# Substitutions in a minibinder against a bacterial lipocalin-like protein

The surface that the binder covers on its target, a bacterial lipocalin-like domain-containing protein, has two parts. One is a short helix and adjoining loop, where a phenylalanine precedes a run of acidic residues. The other is a loop stretch rich in phenylalanine, alanine and proline, with arginines near its end.

Target sequence: MNQASIQGSWTHSFEEDQGDVQVYRPTHSFAFPPARGRDTLEFGEGGELIKQVPGPDDRPRSLRGNWTALGMNRFRLEGTMDAPGQVIEVVEQTTSVLKIRKI

Starting binder sequence: MHVLSRYFLEMLRAYLRRDDERFMMYAYKVQDYVQDNPNLREEEREVPRASFRLWRAYAARKQREEEERRSGGGGRRRHQ

The predicted pose of the binder on its target:
Amino acid sequence: MNQASIQGSWTHSFEEDQGDVQVYRPTHSFAFPPARGRDTLEFGEGGELIKQVPGPDDRPRSLRGNWTALGMNRFRLEGTMDAPGQVIEVVEQTTSVLKIRKI
Amino acid sequence: MHVLSRYFLEMLRAYLRRDDERFMMYAYKVQDYVQDNPNLREEEREVPRASFRLWRAYAARKQREEEERRSGGGGRRRHQ
């Protein structure tokens, strides 16, 4: 059940999304295709969550919140999603990819 | 649909000809189209997936070329 933690910085690779599964790649080691901007999720060690989104005025916006492990590859994300208390399921995780589904 | 496929085909042609400037131009055109059209049908998303794979091949090729420059490699063409 417990693989490597989802901790770290993950950037949305929206080109790889399929169905209701969103694909993220490591922010600092993956060579992303060019884009006008990308969402980034940072899962901190103390349960801190930082989401960066592209701003409409070329100003990136950071949203701060928290993440909590719920077991069974599920996590609750607070303060950074449109829905309060959004739960995600981790469909796949390796050192090079994080695939999630909103539930 | 025709526009997105045309951009990808030009991106692929530029990749094969090693034309970095045109490759990047059409990579941006594909990305701009996808970001401007968030409601693409699932079958239309095959082109962004293909462009992603092509980008990966391009990045890998550029990294191999950079490693050859740095290492001074034992390549036959170096300082012939």

The 80-residue binder meets this surface with its second and third helices. All structures and outcomes here are computed predictions, untested by experiment. Each round is compared with the baseline, the best design so far.

## Round 1: Asp32Ser and Gln35Gly

With Asp32Ser and Gln35Gly set against the baseline, predicted binding favors the baseline. On the binder's second helix, Asp32 forms a salt bridge with target Arg36, while Gln35 lies against target Phe14 and Arg36 and hydrogen-bonds to the backbone of Arg36 and Gly37. The variant cannot be placed reliably. Shorter residues probably forfeit these interactions, though either substitution could be responsible.

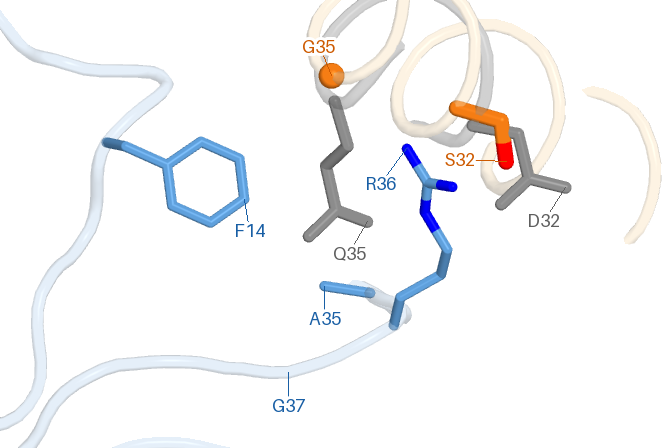
Asp32Ser and Gln35Gly near target Phe14, Ala35, Arg36 and Gly37, with old side chains gray, new ones orange and target residues blue. The close-ups each come from a single predicted structure, whose polar contacts are dashed; the discussion ignores those that don't recur across predictions.

## Round 2: Gln31Arg and Gln35Arg

If we introduce Gln31Arg and Gln35Arg, we see far looser predicted binding. Binder Gln31, a helical turn from Gln35, hydrogen-bonds to target Glu15 in the baseline. The variant has no dependable binding mode. Added bulk and positive charge near target Arg36 may be to blame, but the two substitutions cannot be separated.

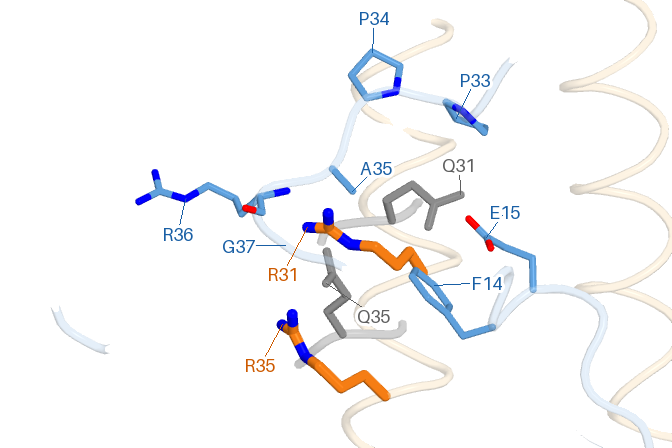
Gln31Arg and Gln35Arg near target Phe14, Glu15 and Pro33 to Gly37.

## Round 3: Phe52Arg

Here Phe52Arg sharply lowers predicted binding. Phe52, on the binder's third helix, rests against target Glu15, Glu16, Phe30 and Pro33, whereas arginine leaves the complex uncertain. Despite the nearby acids, this site seems to prefer a nonpolar side chain.

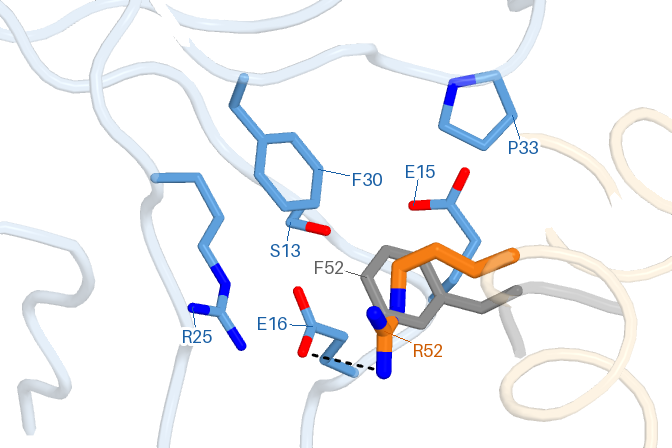
Phe52Arg among target Glu15, Glu16, Arg25, Phe30 and Pro33.

## Round 4: Arg56Leu

Arg56Leu appears to have little effect on predicted binding. Both side chains lean on target Phe30 from the third helix, suggesting that hydrocarbon suffices for this contact. The baseline keeps Arg56.

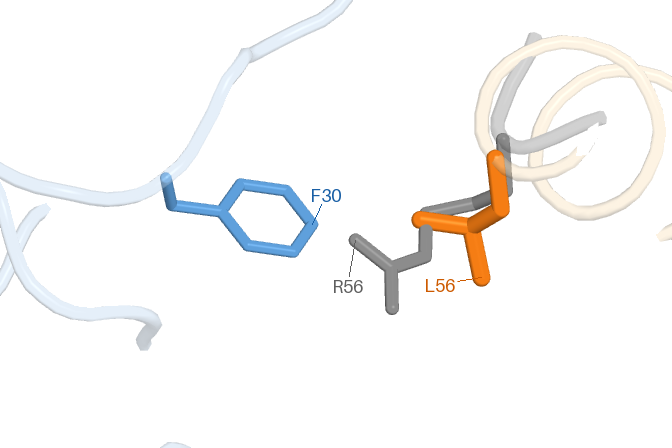
Arg56Leu beside target Phe30.

## Round 5: Asp36Asn

If the binder carries Asp36Asn, it is expected to bind about as strongly. This second-helix position loses its salt bridge to target Arg36. Elsewhere, binder Pro48 meets target Glu15, and binder Arg56 approaches the like-charged target Arg25. The bridge seems dispensable, but the substitution is not adopted.

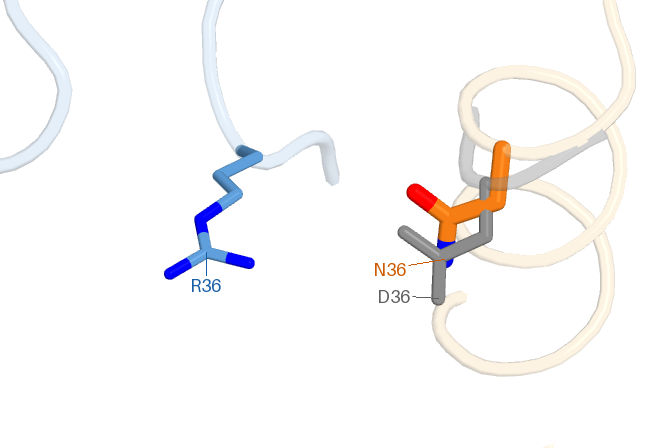
Asp36Asn beside target Arg36.

## Round 6: Glu42Asp

Per the model, Glu42Asp probably leaves recognition of the target intact. Glu42, early in the binder's third helix, only grazes target Gln18 and Gly19, and aspartate makes no lasting contact. There is apparently little to lose, and the baseline stands.

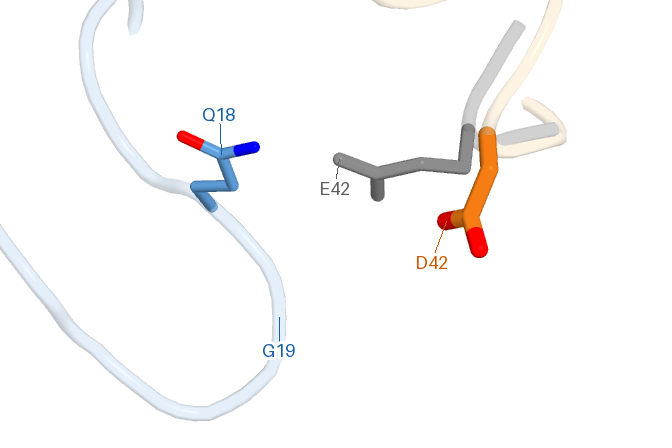
Glu42Asp near target Gln18 and Gly19.

## Round 7: Tyr28Glu

Between Tyr28Glu and the baseline, the advantage in predicted binding goes to the variant. Either residue sits against target Pro34 from the second helix, so the contacts do not explain the gain. Glu28 enters the baseline.

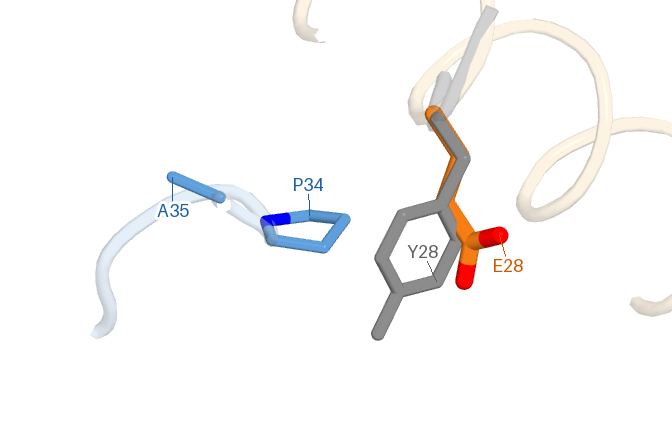
Tyr28Glu beside target Pro34 and Ala35.

## Round 8: Arg49Gly

If we introduce Arg49Gly, the model shows looser binding. From the third helix, binder Arg49 hydrogen-bonds to the backbone of target Asp17 and lies along Gln18. Glycine merely brushes target Glu15, so losing the long side chain probably accounts for the decline.

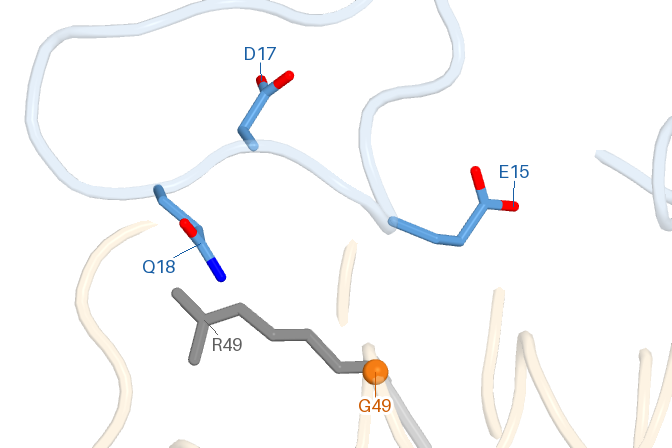
Arg49Gly near target Glu15, Asp17 and Gln18.

## Round 9: Gln35Trp and Trp55Phe

Here Gln35Trp and Trp55Phe together lower computed binding. In the baseline, third-helix Trp55 covers target Ala31 to Pro34, and binder Gln35 holds the backbone farther along that loop. The variant's placement is unreliable. A smaller ring at 55, a bulky ring replacing the amide at 35, or both could be at fault.

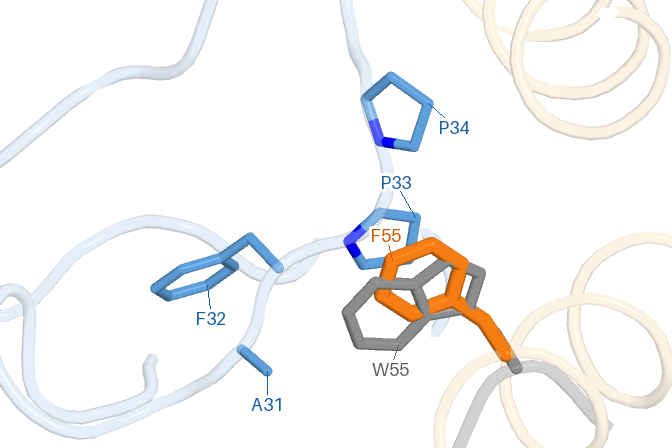
Trp55Phe beside target Ala31, Phe32, Pro33 and Pro34.

## Round 10: Asp36Glu

Asp36Glu appears to impair modelled binding. Both acids form a salt bridge with target Arg36, which leaves the loss unexplained by contacts. Even a substitution that preserves charge and partner can carry a cost.

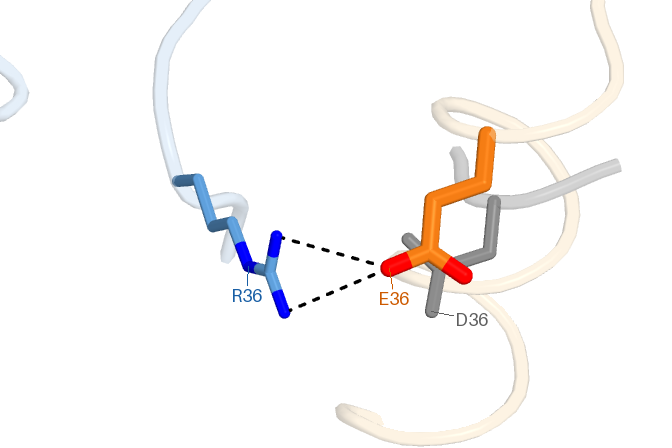
Asp36Glu beside target Arg36.

## Round 11: Glu42Arg

With Glu42Arg, the binder is predicted to bind about as strongly as before. Glutamate skims target Gly19, and arginine finds no steady partner. Binder Gln35 now leans on target Arg36, while binder Val34 and Arg49 lose their packing against target Phe14 and Gln18, respectively. Charge at 42 seems unimportant, and Glu42 stays.

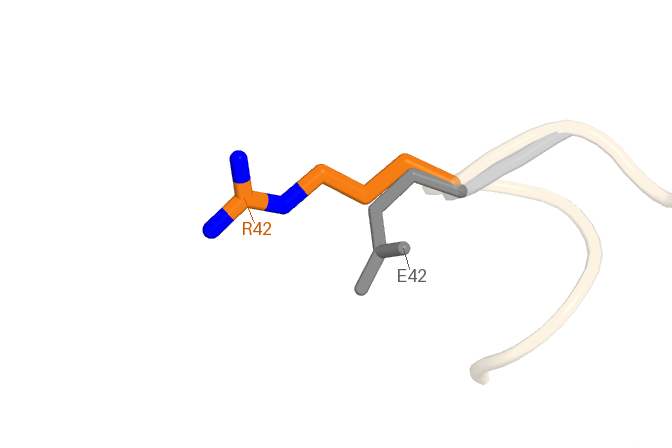
Glu42Arg, with the old binder laid onto the new pose and no target residue near enough to draw.

## Round 12: Gln35Asp

Per the model, Gln35Asp probably impairs recognition severely. No reliable complex emerges. Aspartate is shorter than glutamine and its side chain cannot donate a hydrogen bond, so it plausibly fails to hold the backbone of target Arg36 and Gly37 or to cover Phe14.

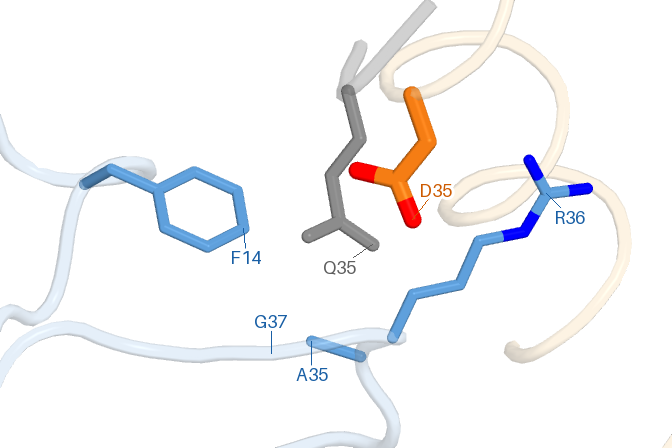
Gln35Asp near target Phe14, Ala35, Arg36 and Gly37.

## Round 13: Arg56Met

Arg56Met against the baseline is a tie in predicted binding. Methionine keeps the contact with target Phe30 and removes a positive charge near target Arg25, without evident benefit. As with leucine, nonpolar contact seems sufficient. Arg56 is retained.

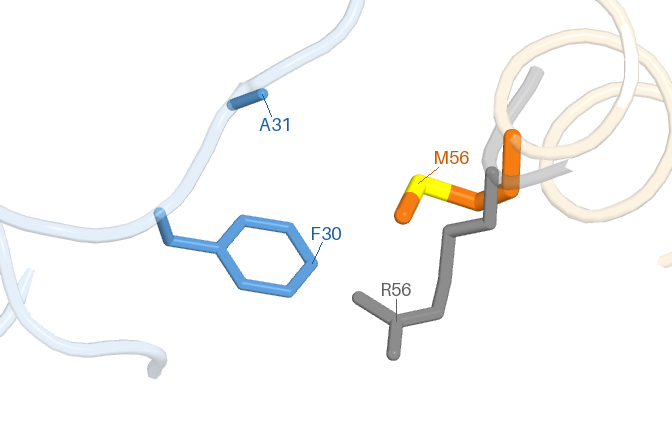
Arg56Met beside target Phe30 and Ala31.

## Round 14: Gln35Glu

If we introduce Gln35Glu, we see looser computed binding. Glutamate still touches target Phe14 and bonds to the backbone of Arg36, against which it also packs, but the bond to Gly37 disappears. The milder loss than with aspartate suggests that both glutamine's length and its amide matter.

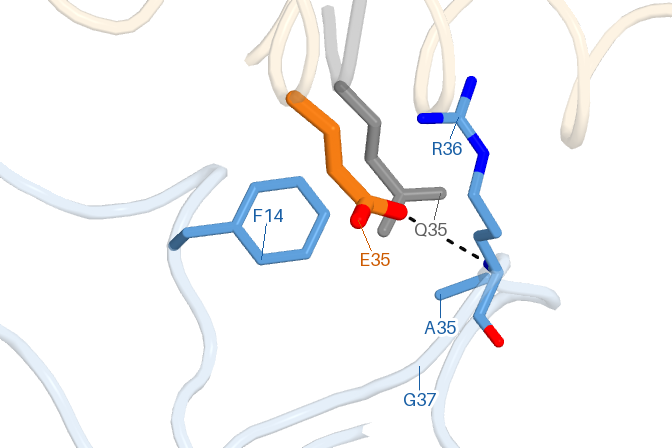
Gln35Glu near target Phe14, Ala35, Arg36 and Gly37.

## Round 15: Phe52Leu

Here Phe52Leu raises predicted binding. Leucine gives up target Glu15 but stays against Glu16, Phe30 and Pro33. Binder Gln31 gains contact with target Pro33, and binder Trp55 bonds to the backbone of target Phe32. Meanwhile, packing fades between binder Met24 and Glu28 and target Pro34, and between binder Arg49 and target Gln18. A smaller nonpolar residue may let the helices settle more favorably. Leu52 joins the baseline.

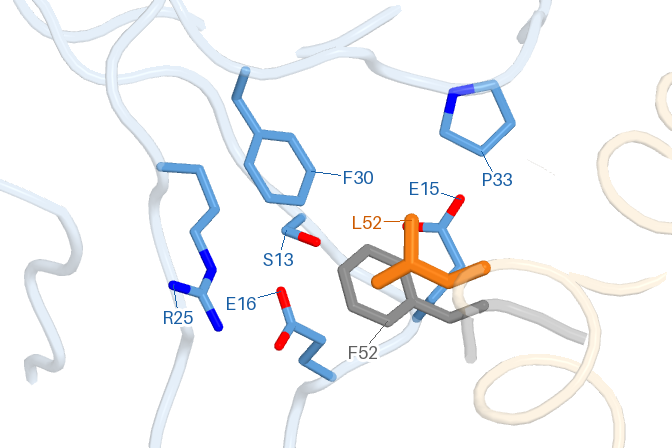
Phe52Leu among target Glu15, Glu16, Arg25, Phe30 and Pro33.

## Round 16: Glu28Tyr and Gln31Thr

Glu28Tyr with Gln31Thr appears to improve predicted binding greatly. Where Glu28 only grazes target Pro34, the restored tyrosine spans Pro34, Ala35 and Arg36. Binder Gln31 bonds to target Glu15 and touches Pro33 and Pro34; threonine instead meets Phe14 and Ala35 and bonds to the Pro34 backbone. Binder Glu42 also gains a hydrogen bond to the backbone of target Gly19.

Since glutamate outperforms tyrosine in round 7, the preference at 28 may depend on its neighbors, although neither substitution can be credited alone. Both are carried forward.

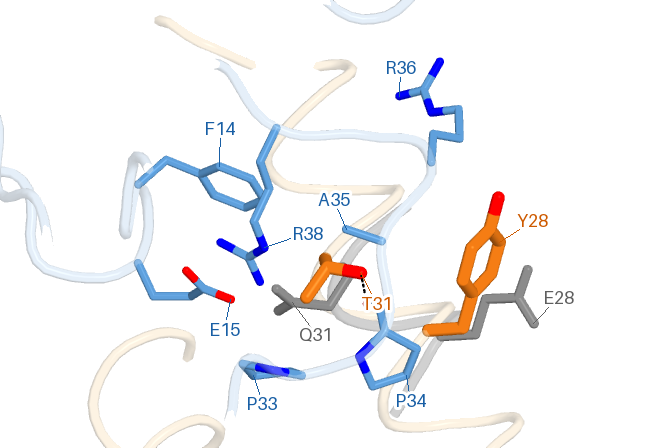
Glu28Tyr and Gln31Thr near target Phe14, Glu15 and Pro33 to Arg36.

## The resulting design

The best design, from round 16, differs from the start by Gln31Thr and Phe52Leu. It is predicted to bind far better, with a confidently modelled interface.

Final sequence: MHVLSRYFLEMLRAYLRRDDERFMMYAYKVTDYVQDNPNLREEEREVPRASLRLWRAYAARKQREEEERRSGGGGRRRHQ

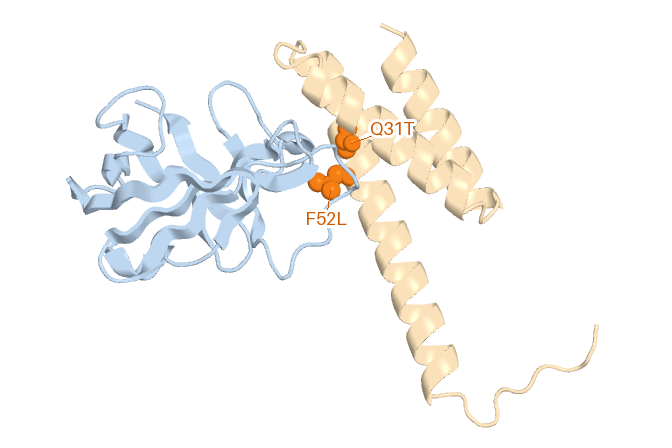
The final complex, with the target pale blue, the binder pale orange and the Gln31Thr and Phe52Leu side chains as orange spheres.

## What this target wants from a binder

On the binder's second helix, the predictions favor glutamine at 35, reaching target Phe14 and the backbone of Arg36 and Gly37, and threonine at 31 paired with tyrosine at 28 along target Pro34 to Arg36. Binder Asp32 forms a salt bridge with target Arg36, though its contribution is never isolated.

On the third helix, they favor a nonpolar residue at 52, leucine over phenylalanine, and arginine at 49 to reach the backbone of target Asp17. Binder Trp55 covers target Ala31 to Pro34 but is likewise untested alone. Positions 42 and 56 tolerate the replacements tried.

The predictions argue against acids at 35, especially aspartate, as well as arginine at 52, glycine at 49 and glutamate at 36, where the shorter aspartate and asparagine serve about equally well.